Designing a nanobody against CbiL

The target is bacterial CbiL: MSTTGKLFGIGVGPGDPELLTLKAVRTINEADVIFTAASTKNSYSLAVEIARPHITKGTDICSLSFPMIKDKVESKAAWDNNARKIAAVLEQGKKAAFLTLGDPMTYSTYGYVLKSLKAVMPHAVVETIPGITSFHAAAARLNRTLVEAEESLLITSGAYGGEPLRKSMDGVENVVLLKAYKNTADINTALQDAGMMEKAVAVSKCGRDGEKIIHDLTDLEARKPDYWTLILAGK

The starting nanobody, numbered sequentially along its chain: QVQLVESGGALVQPGGSLRLSCAASGFTLSGYGMRWYRQAPGKEREWVAGMNFLGNGTSYEDSVKGRFTISRDDARNTVYLQMNSLKPEDTAVYYCNVKGKREYWGQGTQVTVSS

Predicted complex (target, then binder):
Amino acid sequence: MSTTGKLFGIGVGPGDPELLTLKAVRTINEADVIFTAASTKNSYSLAVEIARPHITKGTDICSLSFPMIKDKVESKAAWDNNARKIAAVLEQGKKAAFLTLGDPMTYSTYGYVLKSLKAVMPHAVVETIPGITSFHAAAARLNRTLVEAEESLLITSGAYGGEPLRKSMDGVENVVLLKAYKNTADINTALQDAGMMEKAVAVSKCGRDGEKIIHDLTDLEARKPDYWTLILAGK
Amino acid sequence: QVQLVESGGALVQPGGSLRLSCAASGFTLSGYGMRWYRQAPGKEREWVAGMNFLGNGTSYEDSVKGRFTISRDDARNTVYLQMNSLKPEDTAVYYCNVKGKREYWGQGTQVTVSS
Repeated sequence: MSTTGKLFGIGVGPGDPELLTLKAVRTINEADVIFTAASTKNSYSLAVEIARPHITKGTDICSLSFPMIKDKVESKAAWDNNARKIAAVLEQGKKAAFLTLGDPMTYSTYGYVLKSLKAVMPHAVVETIPGITSFHAAAARLNRTLVEAEESLLITSGAYGGEPLRKSMDGVENVVLLKAYKNTADINTALQDAGMMEKAVAVSKCGRDGEKIIHDLTDLEARKPDYWTLILAGK
Repeated sequence: QVQLVESGGALVQPGGSLRLSCAASGFTLSGYGMRWYRQAPGKEREWVAGMNFLGNGTSYEDSVKGRFTISRDDARNTVYLQMNSLKPEDTAVYYCNVKGKREYWGQGTQVTVSS
């Protein structure tokens, strides 16, 4: 009865190791196996580096590749295979932690991991530990509230330009644009049209080496920003 | 019955090389994380190197990085520690370790680096 382990989905925050939660630190320290998603170019993720001071020496650290494959059948097979690797650890009665940059329930690979795990191991025991998102850290870094009173907050992606903002700008006073690293001219046009440019601020690599705070968003058009750039904006 | 048996420890001159082996019986190494520890006289046992259960990730204590390499031969059910550029401070009993539902240790093998 005590033979099945437990998966912990753990948010490690946006970069600053002091933004790990106490529960995350304890759970990471107690984990038998650490999982993380890796790109095809990296064997370790930033999430592991943030957590590293709290990972017991000798703990298994396993990078899982979640390739972006257009063929749905091939993609599902790759995800199911990764989920079986997690399931194998749980069947040994081990505590496994899946580390996620920021928060595991917000724009993260963890949701796909959870879905795939439930498909191959329907009775898997899972607990999720939230983390500080990049936009909460950026707002704190700037001493700027994200949303107040009866106002609304839109959190969306800027990866493909300003269109998500255009679709939703009526009735929304405050915006977070994530992944604002390309199509920046279109993003700026959308912000200007929404009346949000005067208060817009971009933050790159918040809380990490190479952090930049950009108050003049035309600079984003002049120099391509880092992948880890977000924009906080509002009316 | 799970058993881990280390071998390959020897007396070697500084700058020399050794390869330690850890043969596993009673279980199949693939699917488990494997670790090497060492204990010098009068000191606590310390972690030296590890290989994750997938066999696709290795890690090393800072003092041995670049000199030691952990590897696994699934056909022989054996994990190895290749130790190059040995220094007197590497003198210790070396243990292999696996952690499944229970933690298992080998008996250790003595490595002595001395002129």

All structures and effects described here come from computation, and none has been measured in an experiment.

Round 1 swaps the nanobody's Asn52 to Asp, and the variant is predicted to bind far more weakly than the starting design. Asn52, in CDR2, rests against the target's Asp60, Ile61 and Cys62 and hydrogen bonds to the Ile61 backbone. With Asp, the nanobody can no longer be placed reliably. Asp has nearly the same shape, but its side chain cannot donate a hydrogen bond, and its negative charge probably repels Asp60. The starting design remains the template, the best design so far and the one that receives the next swap.

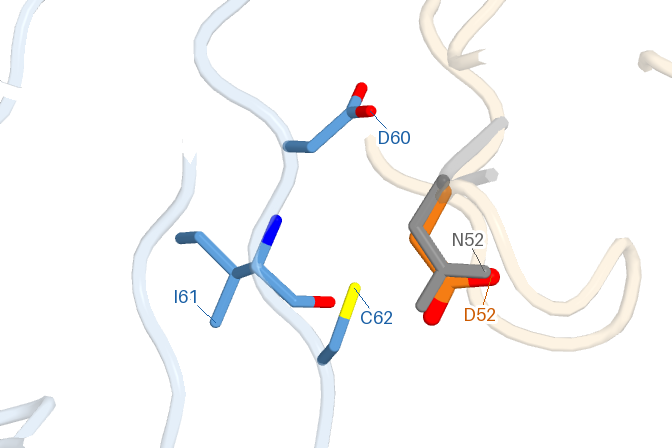
Asn52 to Asp, laid onto the template's pose, with the old side chain in gray, the new one in orange and the target's Asp60, Ile61 and Cys62 in blue. Dashes in these pictures mark polar contacts in a single prediction; a bond that most other predictions lack is treated as absent in the text.

Round 2 changes Gly31 to Glu, which is predicted to be neutral. This CDR1 position hydrogen bonds to the target's Gln92 through its backbone, and either residue can do that. Elsewhere, the nanobody's Phe53 loses its contact with target Val33 and its backbone hydrogen bond to target Asp60, at no evident net cost. The swap is not kept.

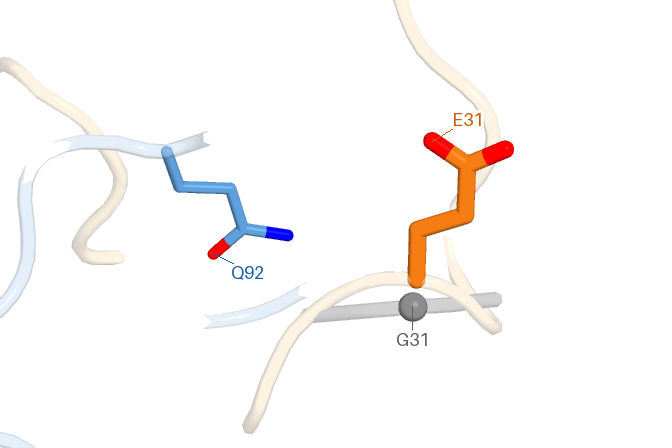
Gly31 to Glu beside the target's Gln92.

In round 3, Lys101 to Leu is predicted to diminish binding sharply. Lys101, in CDR3, lies against the target's Gln92, whereas the Leu variant finds no dependable position on the target. A flexible chain with a charged tip may suit this polar neighbor better than a branched hydrocarbon does.

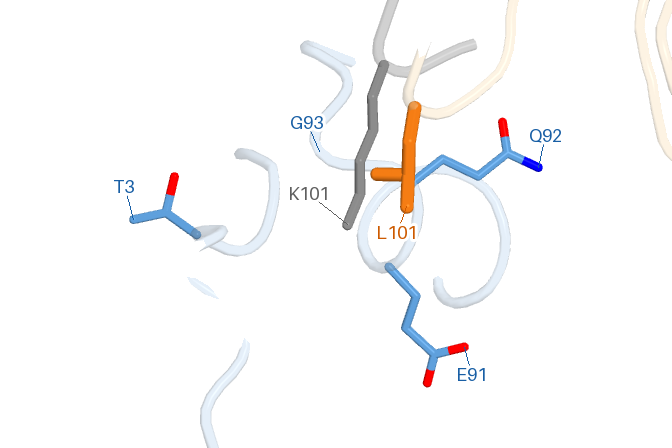
Lys101 to Leu near the target's Glu91, Gln92 and Gly93.

Round 4 combines Gly31 to Leu with Gly33 to Ser, and the pair comes out far behind in the prediction. In the template, the Gly31 backbone bonds to target Gln92, while Gly33, also in CDR1, only grazes target Asp60. The variant gives no convincing complex, and this round alone cannot say which swap is responsible.

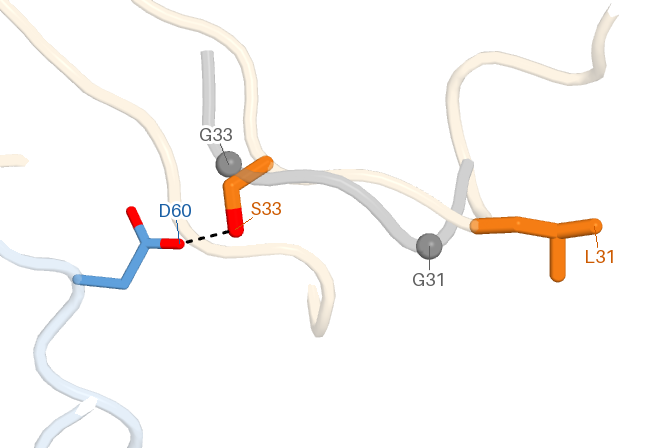
Gly31 to Leu and Gly33 to Ser, with the target's Asp60.

Round 5 swaps Gly33 to His and is predicted to bind much worse. Where Gly sits lightly beside the target's Asp60, His must fit a whole ring. There may be too little room for it, and the nanobody's placement becomes uncertain.

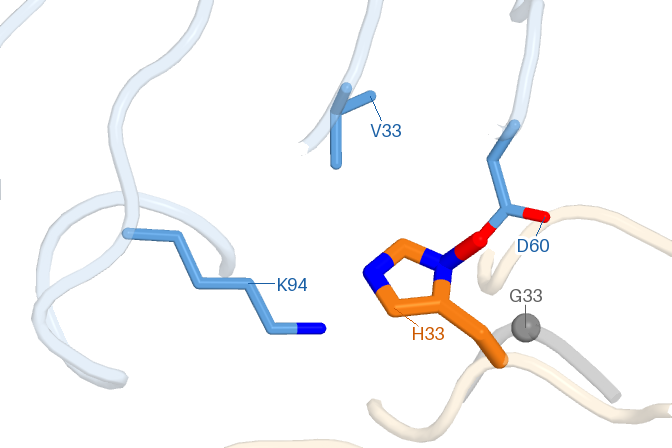
Gly33 to His among the target's Val33, Asp60 and Lys94.

Round 6 makes Gly33 to Ser alone, which is predicted to boost binding. Ser turns the glancing contact with target Asp60 into a hydrogen bond, a small hydroxyl being a natural partner for a carboxylate. The nanobody also gains hydrogen bonds from Asn56 to the backbone of target Ser63 and from the Gly100 backbone to target Lys94. It gives up the salt bridge from Lys99 to target Asp32, along with the packing of Arg35 against target Gly58 and of Phe53 against target Val33.

This variant becomes the template. It also points to Leu31, alone or in combination with Ser33, as the trouble in round 4. Since Glu is tolerated at position 31, simply adding a side chain there is unlikely to be the cause.

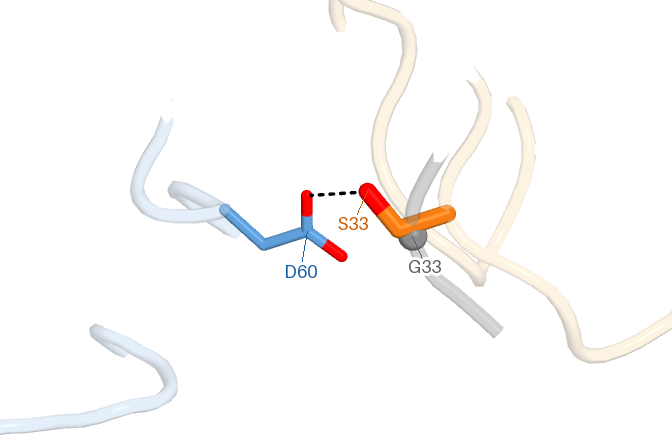
Gly33 to Ser next to the target's Asp60.

In round 7, Ser33 to Phe is predicted to be strongly deleterious. The hydroxyl that bonds to target Asp60 is gone, and no trustworthy complex emerges. As with His, a ring probably crowds this site.

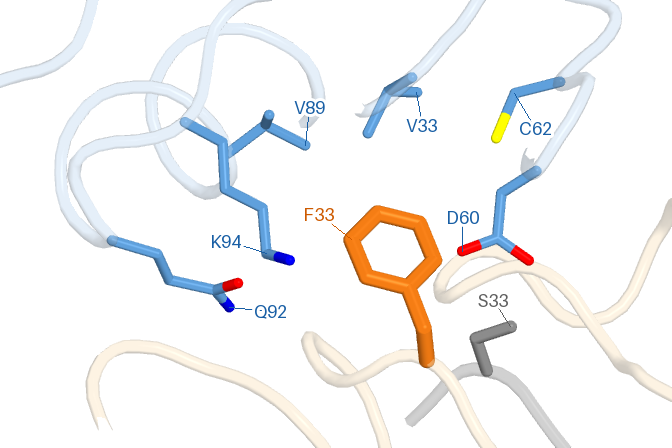
Ser33 to Phe, with target residues including Val33, Asp60 and Lys94.

Round 8 pairs Asn52 to Lys with Phe53 to Tyr, and the variant is predicted to bind far more weakly. In the template, Asn52 bonds to the backbone of target Ile61, and Phe53 nestles against the target's largely nonpolar Phe35, Cys62 and Val89. The variant has no well-defined binding position. Lys may be too long for the backbone bond, or the Tyr hydroxyl may be unwelcome on the nonpolar patch, but the effects cannot be separated.

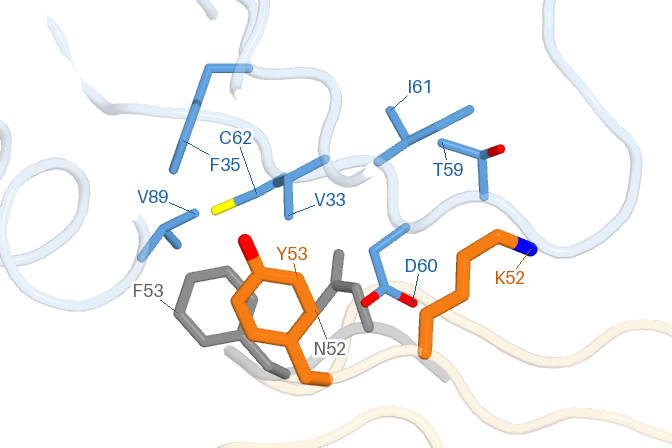
Asn52 to Lys and Phe53 to Tyr, with target residues including Phe35, Asp60, Ile61, Cys62 and Val89.

Round 9, Asn52 to Ser, comes out far behind in the prediction. Asn touches the target's Asp60 and Cys62 while reaching the Ile61 backbone, and with Ser the docking becomes unreliable. Ser is uncharged, so repulsion cannot explain this loss. Together with round 1, it suggests that the site needs both the reach and the amide of Asn.

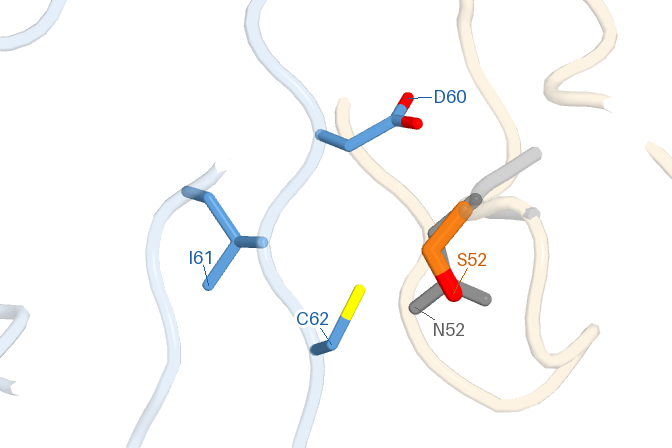
Asn52 to Ser alongside the target's Asp60, Ile61 and Cys62.

Round 10 changes Asn56 to Leu, which is predicted to diminish binding greatly. Asn56, in CDR2, hydrogen bonds to the backbone of target Ser63. The Leu side chain is similar in size but has no polar group to offer, which may be why the variant cannot be placed with confidence.

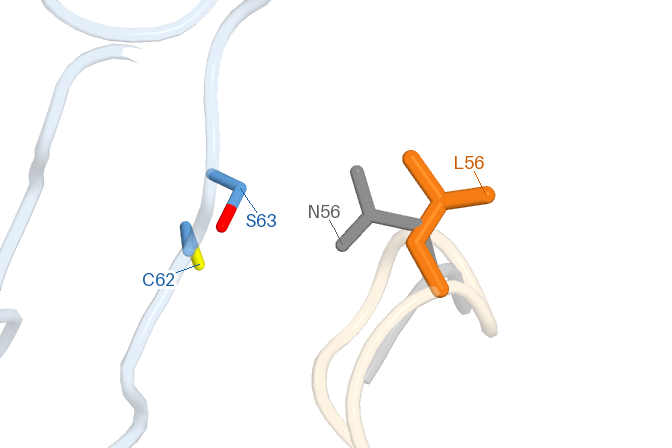
Asn56 to Leu, laid onto the template's pose, near the target's Cys62 and Ser63.

In round 11, Leu54 to Gly together with Asn56 to Lys is predicted to bind much worse. Leu54, in CDR2, leans on the target's Cys62 and Lys85, and Asn56 bonds to the target's Ser63 backbone. The variant yields no credible arrangement. Gly removes a packing surface, and Lys puts a long, charged chain in place of a short amide, so either or both could be at fault.

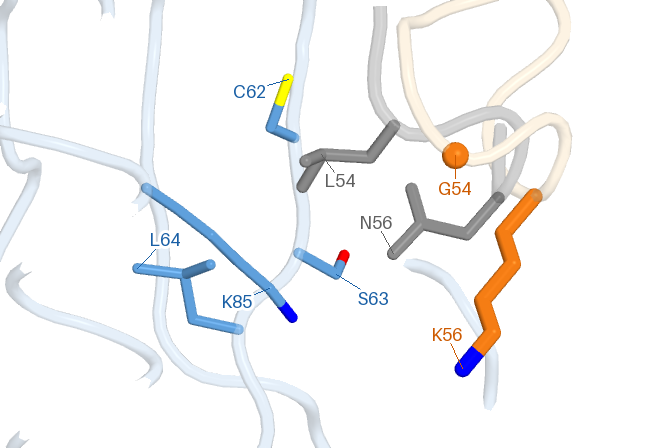
Leu54 to Gly and Asn56 to Lys, laid onto the template's pose, with the target's Cys62, Ser63, Leu64 and Lys85.

Round 12 swaps Ser33 to Ala, and this is predicted to be strongly deleterious. Ala lacks only the hydroxyl that bonds to target Asp60, yet the complex is no longer well defined, which suggests that this bond matters. Its loss is probably not the whole story, since the starting design docks with Gly here. A side chain this close to a carboxylate may be acceptable only if it is small and can hydrogen bond.

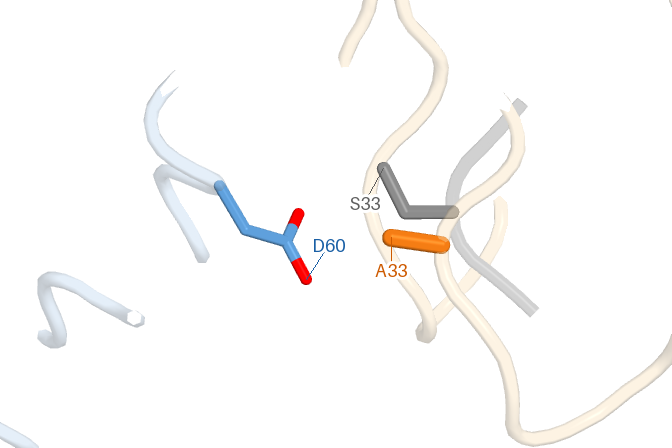
Ser33 to Ala beside the target's Asp60.

Round 13 combines Phe53 to Tyr and Asn56 to Tyr, giving a variant predicted to bind far more weakly. The swaps add a hydroxyl to the ring that meets the target's Phe35, Cys62 and Val89, and put a bulky ring where an amide bonds to the target's Ser63 backbone. No reliable placement results. Both variants carrying Tyr53 fare badly, but each also alters an Asn that is sensitive on its own, so Tyr53 cannot be singled out.

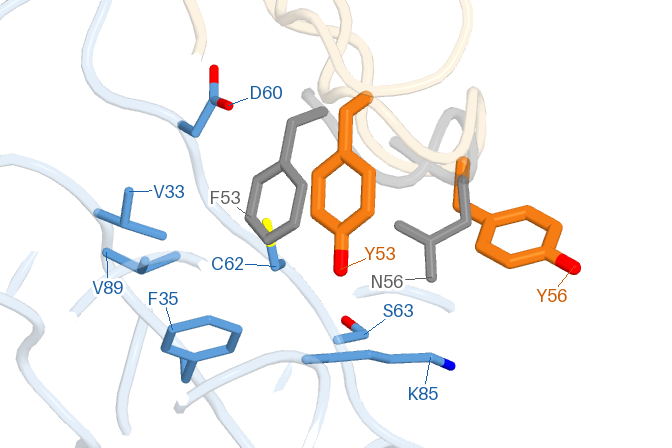
Phe53 to Tyr and Asn56 to Tyr, laid onto the template's pose, with target residues including Phe35, Cys62, Ser63 and Val89.

Round 14 pairs Tyr32 to Ser with Phe53 to Ile, and the variant is predicted to bind more tightly. Tyr32, in CDR1, touches target Gln92 in the starting design but has no lasting contact in the current template, and neither does Ser32. Where Phe53 meets the target's Phe35, Cys62 and Val89, Ile53 settles against the target's Val33 and Val89, keeping its backbone hydrogen bond to Asp60. The nanobody also regains the Gly31 backbone bond to target Gln92 and the Arg35 salt bridge with target Asp60.

A compact, branched side chain may fit the valines better, and a smaller residue at position 32 may let CDR1 relax, but neither swap is tested alone. Both join Ser33 in the new template.

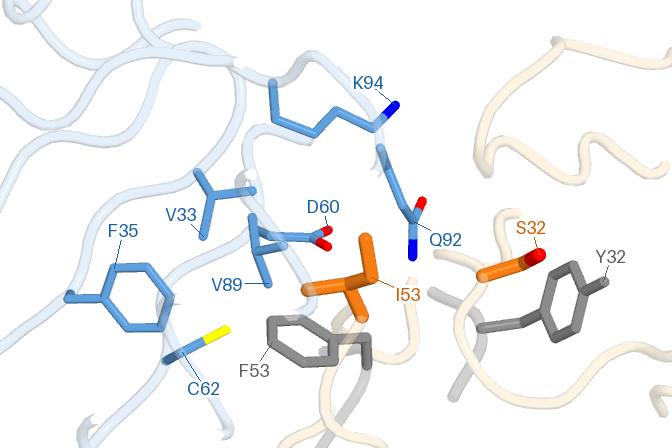
Tyr32 to Ser and Phe53 to Ile, with target residues including Val33, Phe35, Val89 and Gln92.

In round 15, Gly100 to Arg is predicted to bind worse. This CDR3 position keeps its backbone hydrogen bond to target Lys94, and the nanobody's Ile53 gains a contact with the same lysine. The contacts do not explain the decline, though a positive charge near Lys94 could contribute.

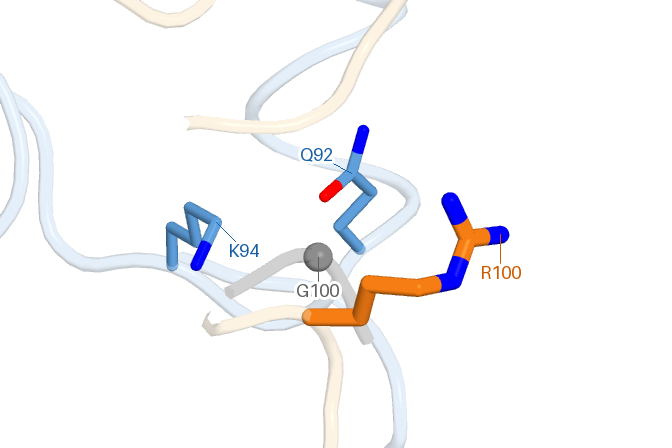
Gly100 to Arg near the target's Gln92 and Lys94.

Round 16, Gly100 to Ser, comes out behind in the prediction. Again the backbone bond to target Lys94 survives, and the nanobody's Ile53 picks up a contact with that residue. Because small, neutral Ser loses ground too, charge and bulk are not a sufficient explanation. The loop may favor a backbone shape that Gly adopts most easily. The template keeps Gly100.

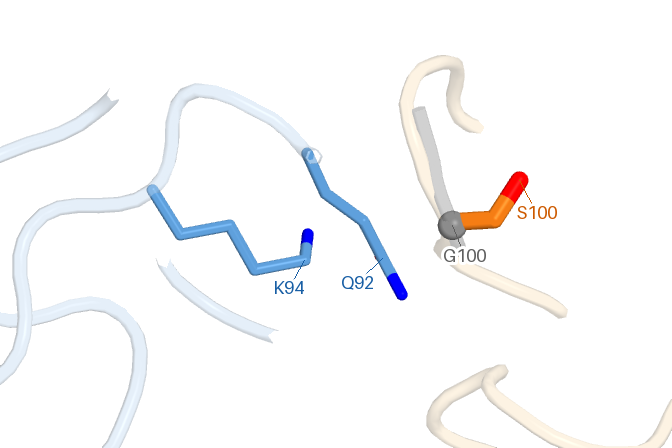
Gly100 to Ser near the target's Gln92 and Lys94.

The best design is the template from round 14, carrying Tyr32 to Ser, Gly33 to Ser and Phe53 to Ile. It is predicted to bind far better than the starting nanobody, with moderate confidence in the modelled interface.

Its sequence is: QVQLVESGGALVQPGGSLRLSCAASGFTLSGSSMRWYRQAPGKEREWVAGMNILGNGTSYEDSVKGRFTISRDDARNTVYLQMNSLKPEDTAVYYCNVKGKREYWGQGTQVTVSS

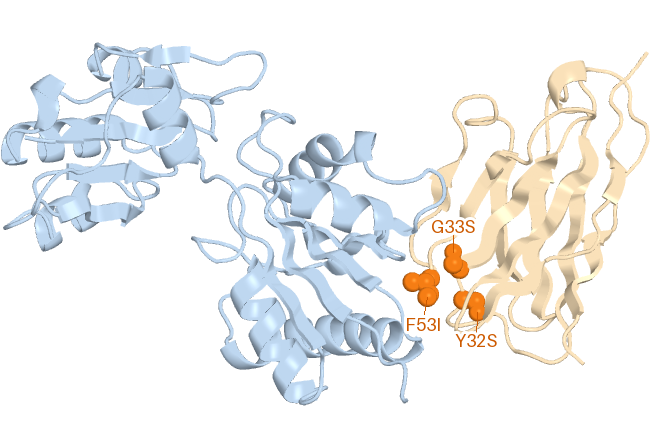
The final complex, with the target in pale blue, the nanobody in pale orange and the side chains that differ from the start as orange spheres.

The predictions favor a binder that meets the target's stretch from Lys57 to Ser63 with well-matched polar groups. On the nanobody, that means a small hydroxyl at position 33 for target Asp60, and Asn at positions 52 and 56 for the target backbone at Ile61 and Ser63. The nanobody's Arg35 and Glu61 form salt bridges with target Asp60 and Lys57, respectively, and its Trp47 covers target Gly58, though no round varies these.

Next to this polar core, the favored design has aliphatic side chains: Ile53, tested only alongside Ser32, against target Val33 and Val89, and Leu54 against target Cys62 and Lys85. The nanobody backbone at positions 31, 100 and 101 holds the target's Gln92 and Lys94, with Gly preferred at 100 and Lys preferred over Leu at 101.

The predictions argue against a ring or a bare methyl at nanobody position 33, an acidic or shorter residue at 52, Leu at 56 and probably at 31, and adding a side chain at 100.